A valine sits on a loop of our target, a HIT family protein, offering a small hydrophobic knob with a glutamate nearby. Let's see how a minibinder of 65 residues, folded into two helices, settles around it.

Here is the target: MECLFCQIVKGKIPSEVIFENKRVLAFLDVNPCSNGHTVVIPKKHYEKLSQIPDKEVKNLFSVVVKLAGKIQKQMKASAFNIGINDGEFAGQVIPHVHVHIIPRYKGDGGGSVHSIVQGRVNKNKLREIAEKIRR

And here is the starting binder: GELRRELRRIAERLMRRVARVARNQVESIRARTRRGGNPRADEALVERVQRHYQAMIESLELLAQ

The predicted pose of the binder on its target:
Amino acid sequence: MECLFCQIVKGKIPSEVIFENKRVLAFLDVNPCSNGHTVVIPKKHYEKLSQIPDKEVKNLFSVVVKLAGKIQKQMKASAFNIGINDGEFAGQVIPHVHVHIIPRYKGDGGGSVHSIVQGRVNKNKLREIAEKIRR
Amino acid sequence: GELRRELRRIAERLMRRVARVARNQVESIRARTRRGGNPRADEALVERVQRHYQAMIESLELLAQ
């Protein structure tokens, strides 16, 4: 079964494309959080970040970085956030890797990446946690 | 035609997924409230989450037409 973003890549669903090359497509989010909110995707279907080959991840992020600067400049935004929802519990609805570029404007009422989750943490376990991750 | 039927099936599948994701996020916020969170701020966040996913549902409903 084909996904919604694959249909956009094939041109079967209209979108406001702002960048395209052989491997990457970028278009405006149709339910934007801010003016200029953009989605950047690999043209090939990968549901999870872990499925993308290293070379394609590097190509995707290179496009994200260049576009974020261009969008900030052209929209006269004060800043931007770059984010990815990977997995349903992080809010991934469309099962195709997509990177959000969200321009930020003075007074927009938005938060930072530290406000995504408000859980209790044990800062006394940082060494233990780091050792676990490195394994 | 065939394209229209395929897009309808995709939209309907995604609408079920949106509903599931929204429920999970709302429950996660409310679970924090039960553990001693801030009820006013948490319910305001729930309202924003629900409004966001409702907008996604509406977009998908248009695609399914």

Every structure and outcome I describe is a computed view of the interface, with nothing measured in a lab.

That valine is target V93. The binder's first helix meets it with R17, V18 and V21, and the second with Y53 and M56. Binder R17 and R20 form salt bridges with the glutamate, target E88, while the early turns of the first helix lie against target E2, L4, Q7, K12 and I13. Each round mutates the best binder so far, which I'll call the parent sequence.

In round one, I10E+R17A+R32K+A55L is expected to weaken binding. Binder I10 rests against target E2, L4 and Q7, whereas glutamate there reaches only M1. Alanine at 17 gives up the salt bridges to target E47 and E88 and a hydrogen bond to the V93 backbone. Binder K32 adds a hydrogen bond to target Q118, and position 55 still just grazes N31. I suspect the losses at 10 and 17, though we can't separate them.

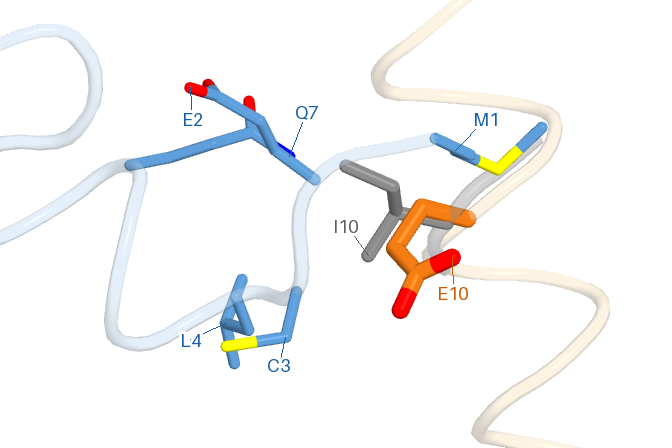
Binder mutation I10E, with the old side chain in gray, the new one in orange, and target M1, E2, C3, L4 and Q7 in blue. These views use one predicted model apiece and draw its polar contacts as dashes; only those that persist from model to model count as bonds in the text.

Against the parent sequence, round two's R13E+L14F+Y53F+A55L variant loses on predicted affinity. It has no reliable placement on the target, so we have only the old contacts to go on. Binder L14 nestles against target L4 and I94, where phenylalanine may be too bulky, but any of these mutations could contribute.

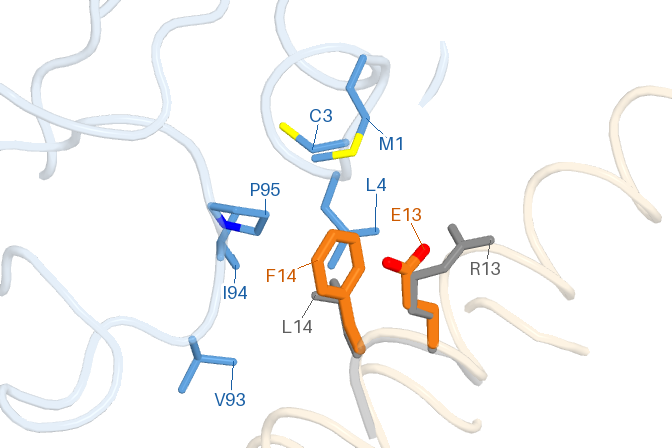
Binder mutations L14F and R13E, with target M1, L4, V93 and I94.

Round three puts E6Y+R13S+R20F+M56Y in the binder: likely a far poorer binder than the parent sequence. Again the bound arrangement is uncertain. Phenylalanine cannot replace binder R20's salt bridge to target E88, and a rigid tyrosine at 56 may fit against V93 less easily than methionine. Both explanations are conjecture.

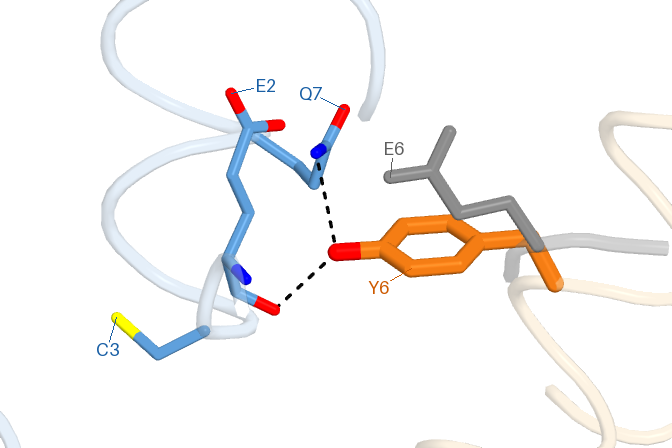
Binder mutation E6Y, with target E2, C3 and Q7.

In round four, I10V is expected to weaken binding. Valine is just one carbon shorter, yet it leaves target E2, L4 and Q7 and touches M1 instead. This first-helix position seems to need isoleucine's reach.

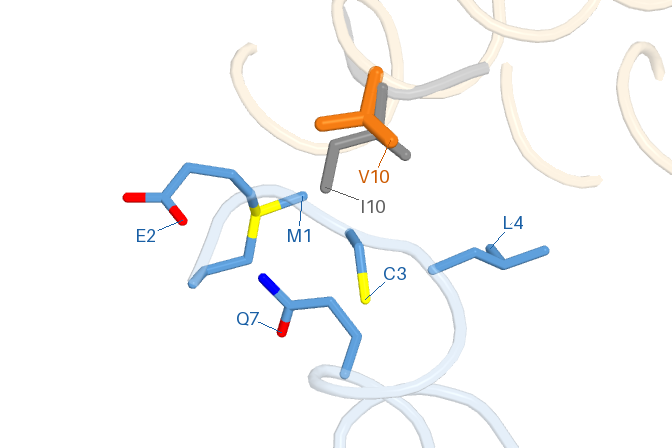
Binder mutation I10V, with target M1, E2, L4 and Q7.

Against the parent sequence, round five's I10S variant loses heavily on predicted affinity. No convincing complex emerges. Serine is small and polar, so it presumably cannot cover target L4 as isoleucine does. Notice that this costs more than valine, which at least stays hydrophobic.

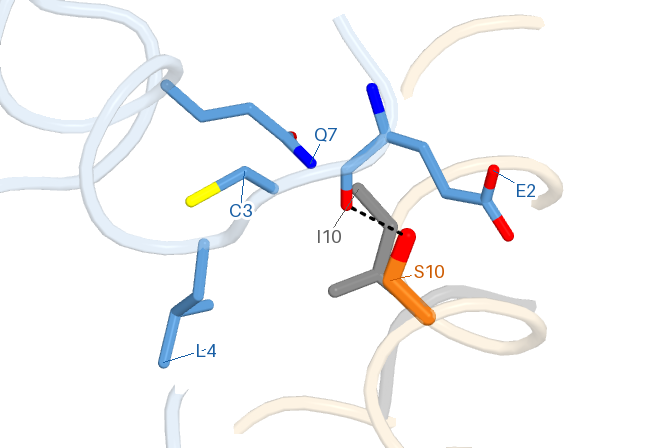
Binder mutation I10S, with target E2, C3, L4 and Q7.

Round six puts E58D in the binder: likely on par with the parent sequence. Neither acid holds a lasting contact with the target from this spot on the second helix. Binder Y53 slips off target V93 at no apparent cost, and our parent sequence is still the starting design.

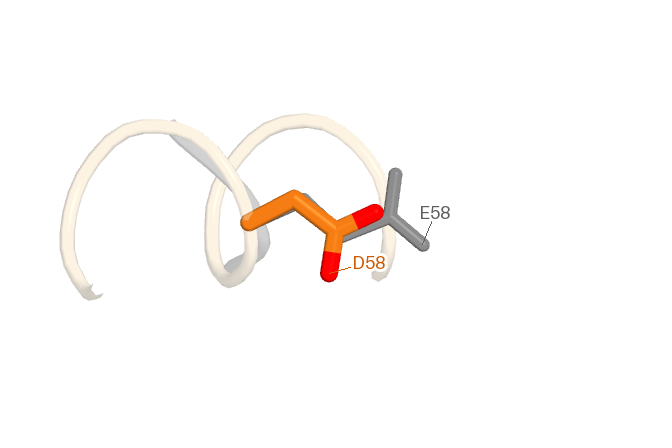
Binder mutation E58D, with no target residue near enough to show.

In round seven, V21I is expected to improve binding. Both side chains lie against target E88, G91 and V93, so the extra carbon probably fills the same space more snugly. Nearby on the first helix, binder R17 gains a hydrogen bond to the target Q92 backbone, although binder I10, N24 and Y53 lose touch with target Q7, F89 and V93, respectively. We carry V21I forward.

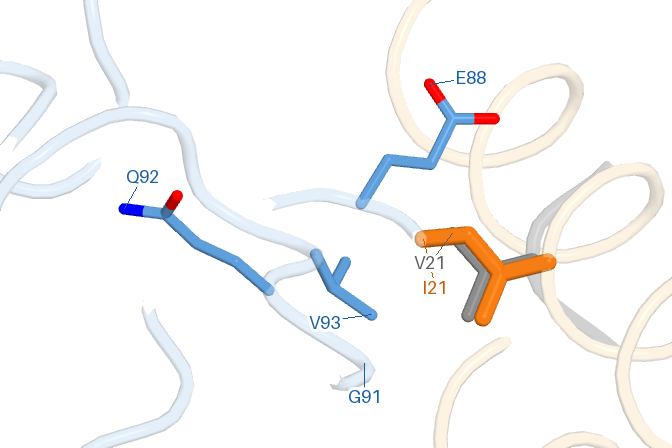
Binder mutation V21I, with target E88, G91, Q92 and V93.

Against the parent sequence, round eight's L7W variant loses on predicted affinity. Tryptophan keeps leucine's contacts with target Q7 and I13 and adds L4. But binder I10 loses that same L4, binder L3 leaves target K12, and binder E6 loses its hydrogen bond to Q7. The big ring appears to displace its neighbours.

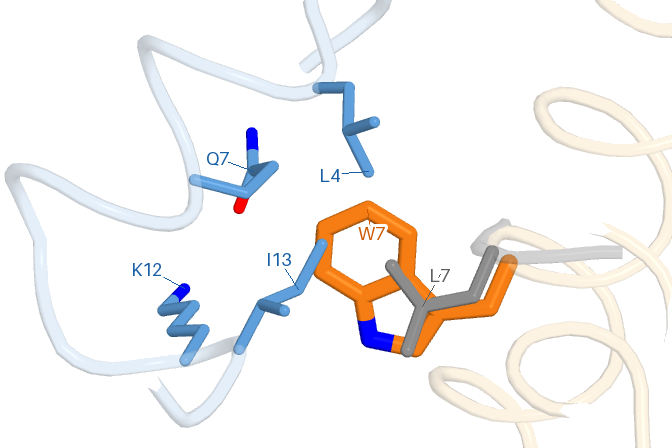
Binder mutation L7W, with target L4, Q7, K12 and I13.

Round nine puts E6K in the binder: likely a better binder than the parent sequence. Position 6 trades its hydrogen bond to target Q7 for packing against E2. In the starting design, binder E6 sits close to that acidic residue, so relief of charge repulsion is a plausible reason, although the lysine shows no salt bridge. We keep E6K.

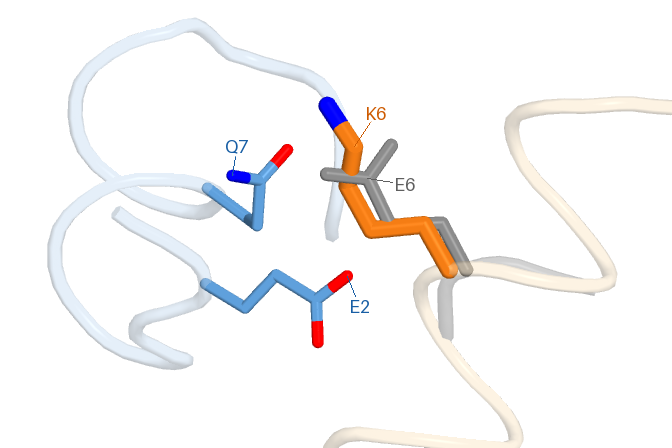
Binder mutation E6K, with target E2 and Q7.

In round ten, K6L+V18A+A55G+L60F is expected to improve binding. Leucine at 6 still leans on target E2, suggesting that a positive charge is optional there, and the smaller A18 still touches V93. On the second helix, G55 makes a backbone hydrogen bond to target N31, F60 reaches V93 where leucine had no stable partner, and Y53 returns to V93. Enclosing that valine may be what helps, but the credit belongs to the set, and all four go forward.

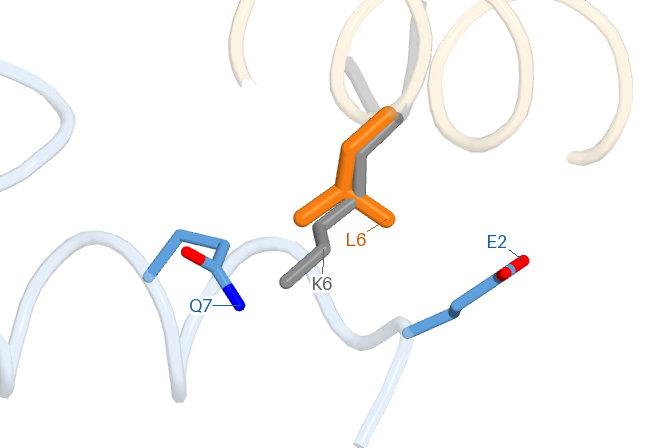
Binder mutation K6L, with target E2 and Q7.

Against the parent sequence, round eleven's I10V+L14I+R17K+Q25L variant loses heavily on predicted affinity. It cannot be placed with confidence. We have seen I10V fare poorly alone. Lysine at 17 keeps the charge, but may be unable to engage target E88 and the Q92 and V93 backbone together, as arginine's broad tip does.

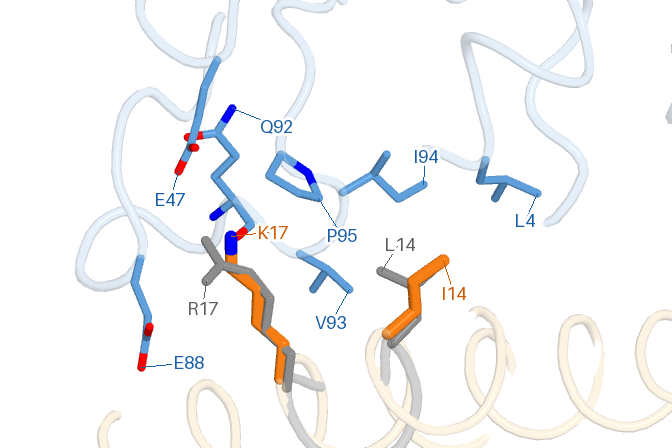
Binder mutations R17K and L14I, laid onto the earlier design's pose, with target L4, E88, Q92, V93 and I94.

Round twelve puts I10L in the binder: likely a poorer binder than the parent sequence. Leucine keeps target E2 but exchanges L4 for C3. It has the same atoms as isoleucine, branched differently, so shape seems to matter here along with hydrophobicity.

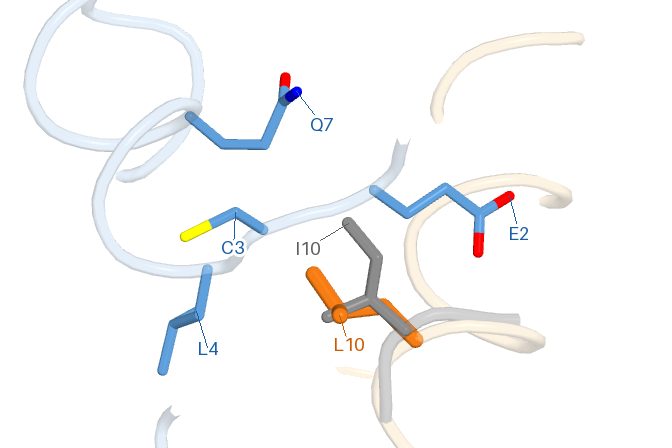
Binder mutation I10L, with target E2, C3, L4 and Q7.

In round thirteen, A22S is expected to leave binding as is. Neither residue engages the target steadily from this first-helix position, which probably explains the indifference. The alanine stays.

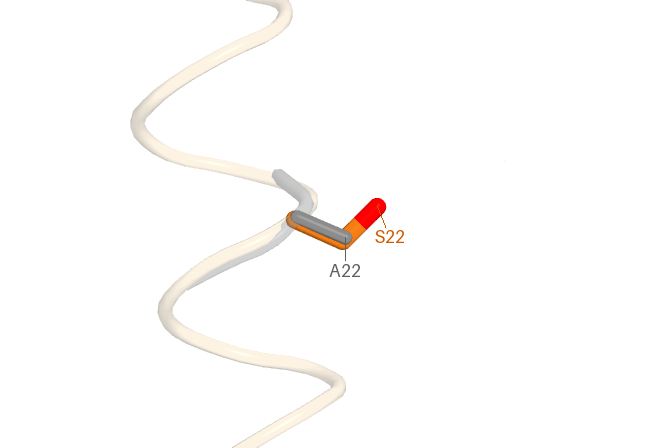
Binder mutation A22S, with no target residue close enough to appear.

Against the parent sequence, round fourteen's L7I+R9K+R13P+I21L variant loses on predicted affinity. By now binder R9 and R13 both form salt bridges to target E2, and their replacements lose them. Proline also tends to disrupt a helix. Position 7 keeps target I13, but leucine at 21 lets go of V93. Fresh packing elsewhere, on target C3 and L4, apparently doesn't compensate, and we can't single out a culprit.

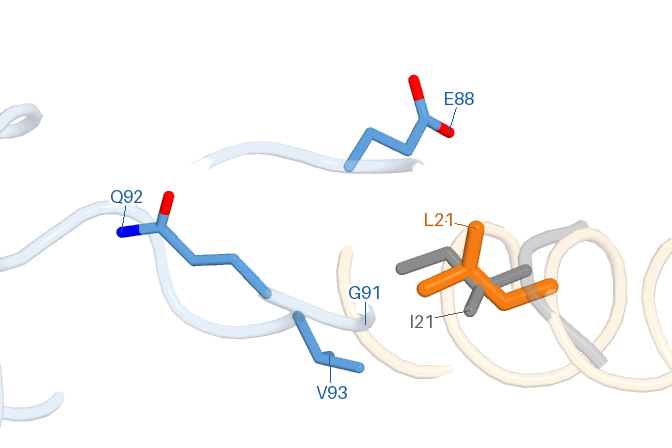
Binder mutation I21L, with target E88, G91, Q92 and V93.

Round fifteen puts R51A in the binder: likely on par with the parent sequence. This second-helix position has no persistent target partner before or after, so there seems little to lose or gain. We retain the arginine.

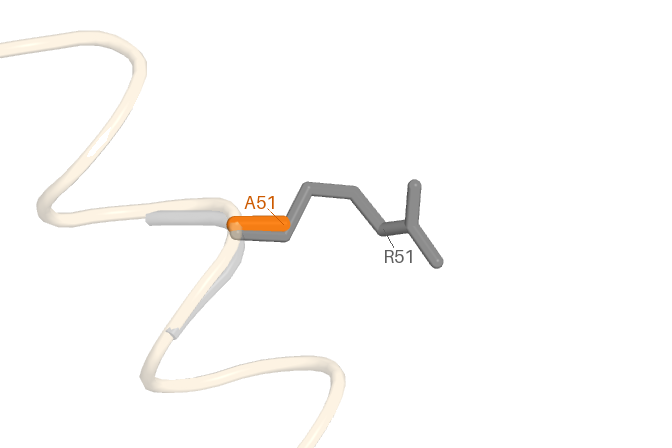
Binder mutation R51A, with no target residue in range.

In round sixteen, L3R+L6E+I21V+Q54E is expected to weaken binding. Binder R3 adds a hydrogen bond to the target K12 backbone, E6 trades packing on E2 for its old bond to Q7, and position 54 stays out of contact. Valine at 21 keeps the same partners with less bulk. Positions 6 and 21 both revert to residues that single mutations improved upon, which probably outweighs the added hydrogen bonds.

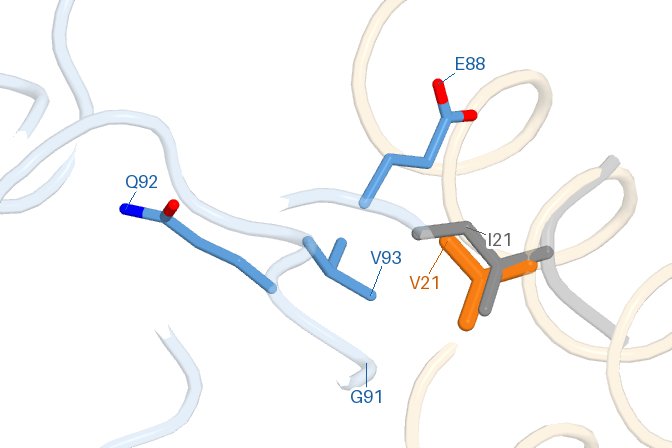
Binder mutation I21V, with target E88, G91, Q92 and V93.

Against the parent sequence, round seventeen's L14I+R20L+Y53R+S59V variant loses heavily on predicted affinity. Position 14 still meets target L4 and I94, but leucine at 20 forfeits the E88 salt bridge. Along the second helix, positions 53 and 60 leave target V93, and L63 leaves I13. Positions 55 and 59 lose their hydrogen bonds to target N31, although binder H52 picks one up and V59 touches V30. That looks like a shift of the helix, for which no one mutation can be blamed.

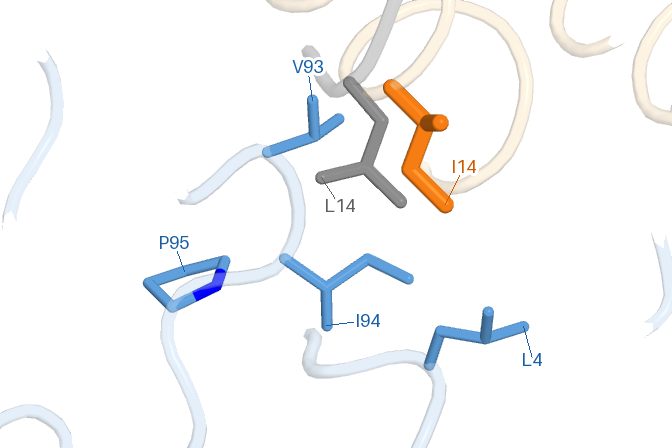
Binder mutation L14I, with target L4, V93, I94 and P95.

So the best design overall comes from round ten. It differs from the start by E6L+V18A+V21I+A55G+L60F, its interface is modelled with confidence, and it is predicted to bind far better than the starting binder.

Here is its sequence: GELRRLLRRIAERLMRRAARIARNQVESIRARTRRGGNPRADEALVERVQRHYQGMIESFELLAQ

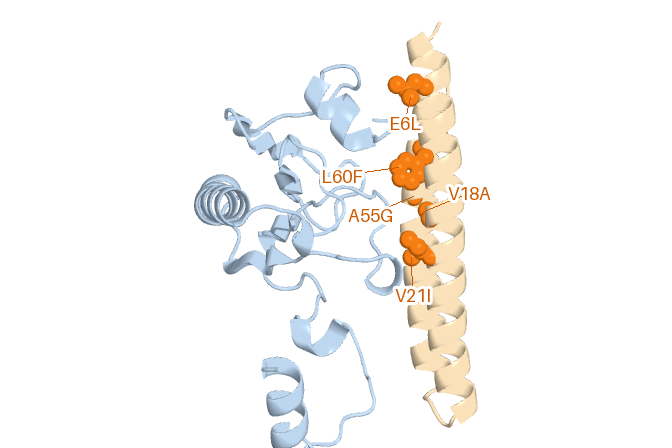
The whole final complex, with the target in pale blue, the binder in pale orange, and side chains that differ from the start as orange spheres.

What, then, does this target want? The predictions favor a hydrophobic cradle around target V93, with isoleucine at binder position 21 joined by A18, Y53, M56 and F60, though only the isoleucine is tested alone. At target L4 they favor binder I10, preferred over valine, leucine and especially serine, with L14 alongside. Binder L7 and L63 cover target I13.

Around that packing, the favored design answers acids with arginines: binder R17 and R20 for target E88, and R9 and R13 for target E2. Binder R17 also holds the backbone of the valine's loop, while G55 and S59 hydrogen-bond to target N31. Positions 22, 51 and 58 tolerate the mutations tried. The predictions argue against glutamate at 6, where lysine or leucine serves, and against tryptophan at 7. More tentatively, since the evidence comes from combined mutations, they argue against proline in the first helix and against giving up the arginines that face the target's glutamates.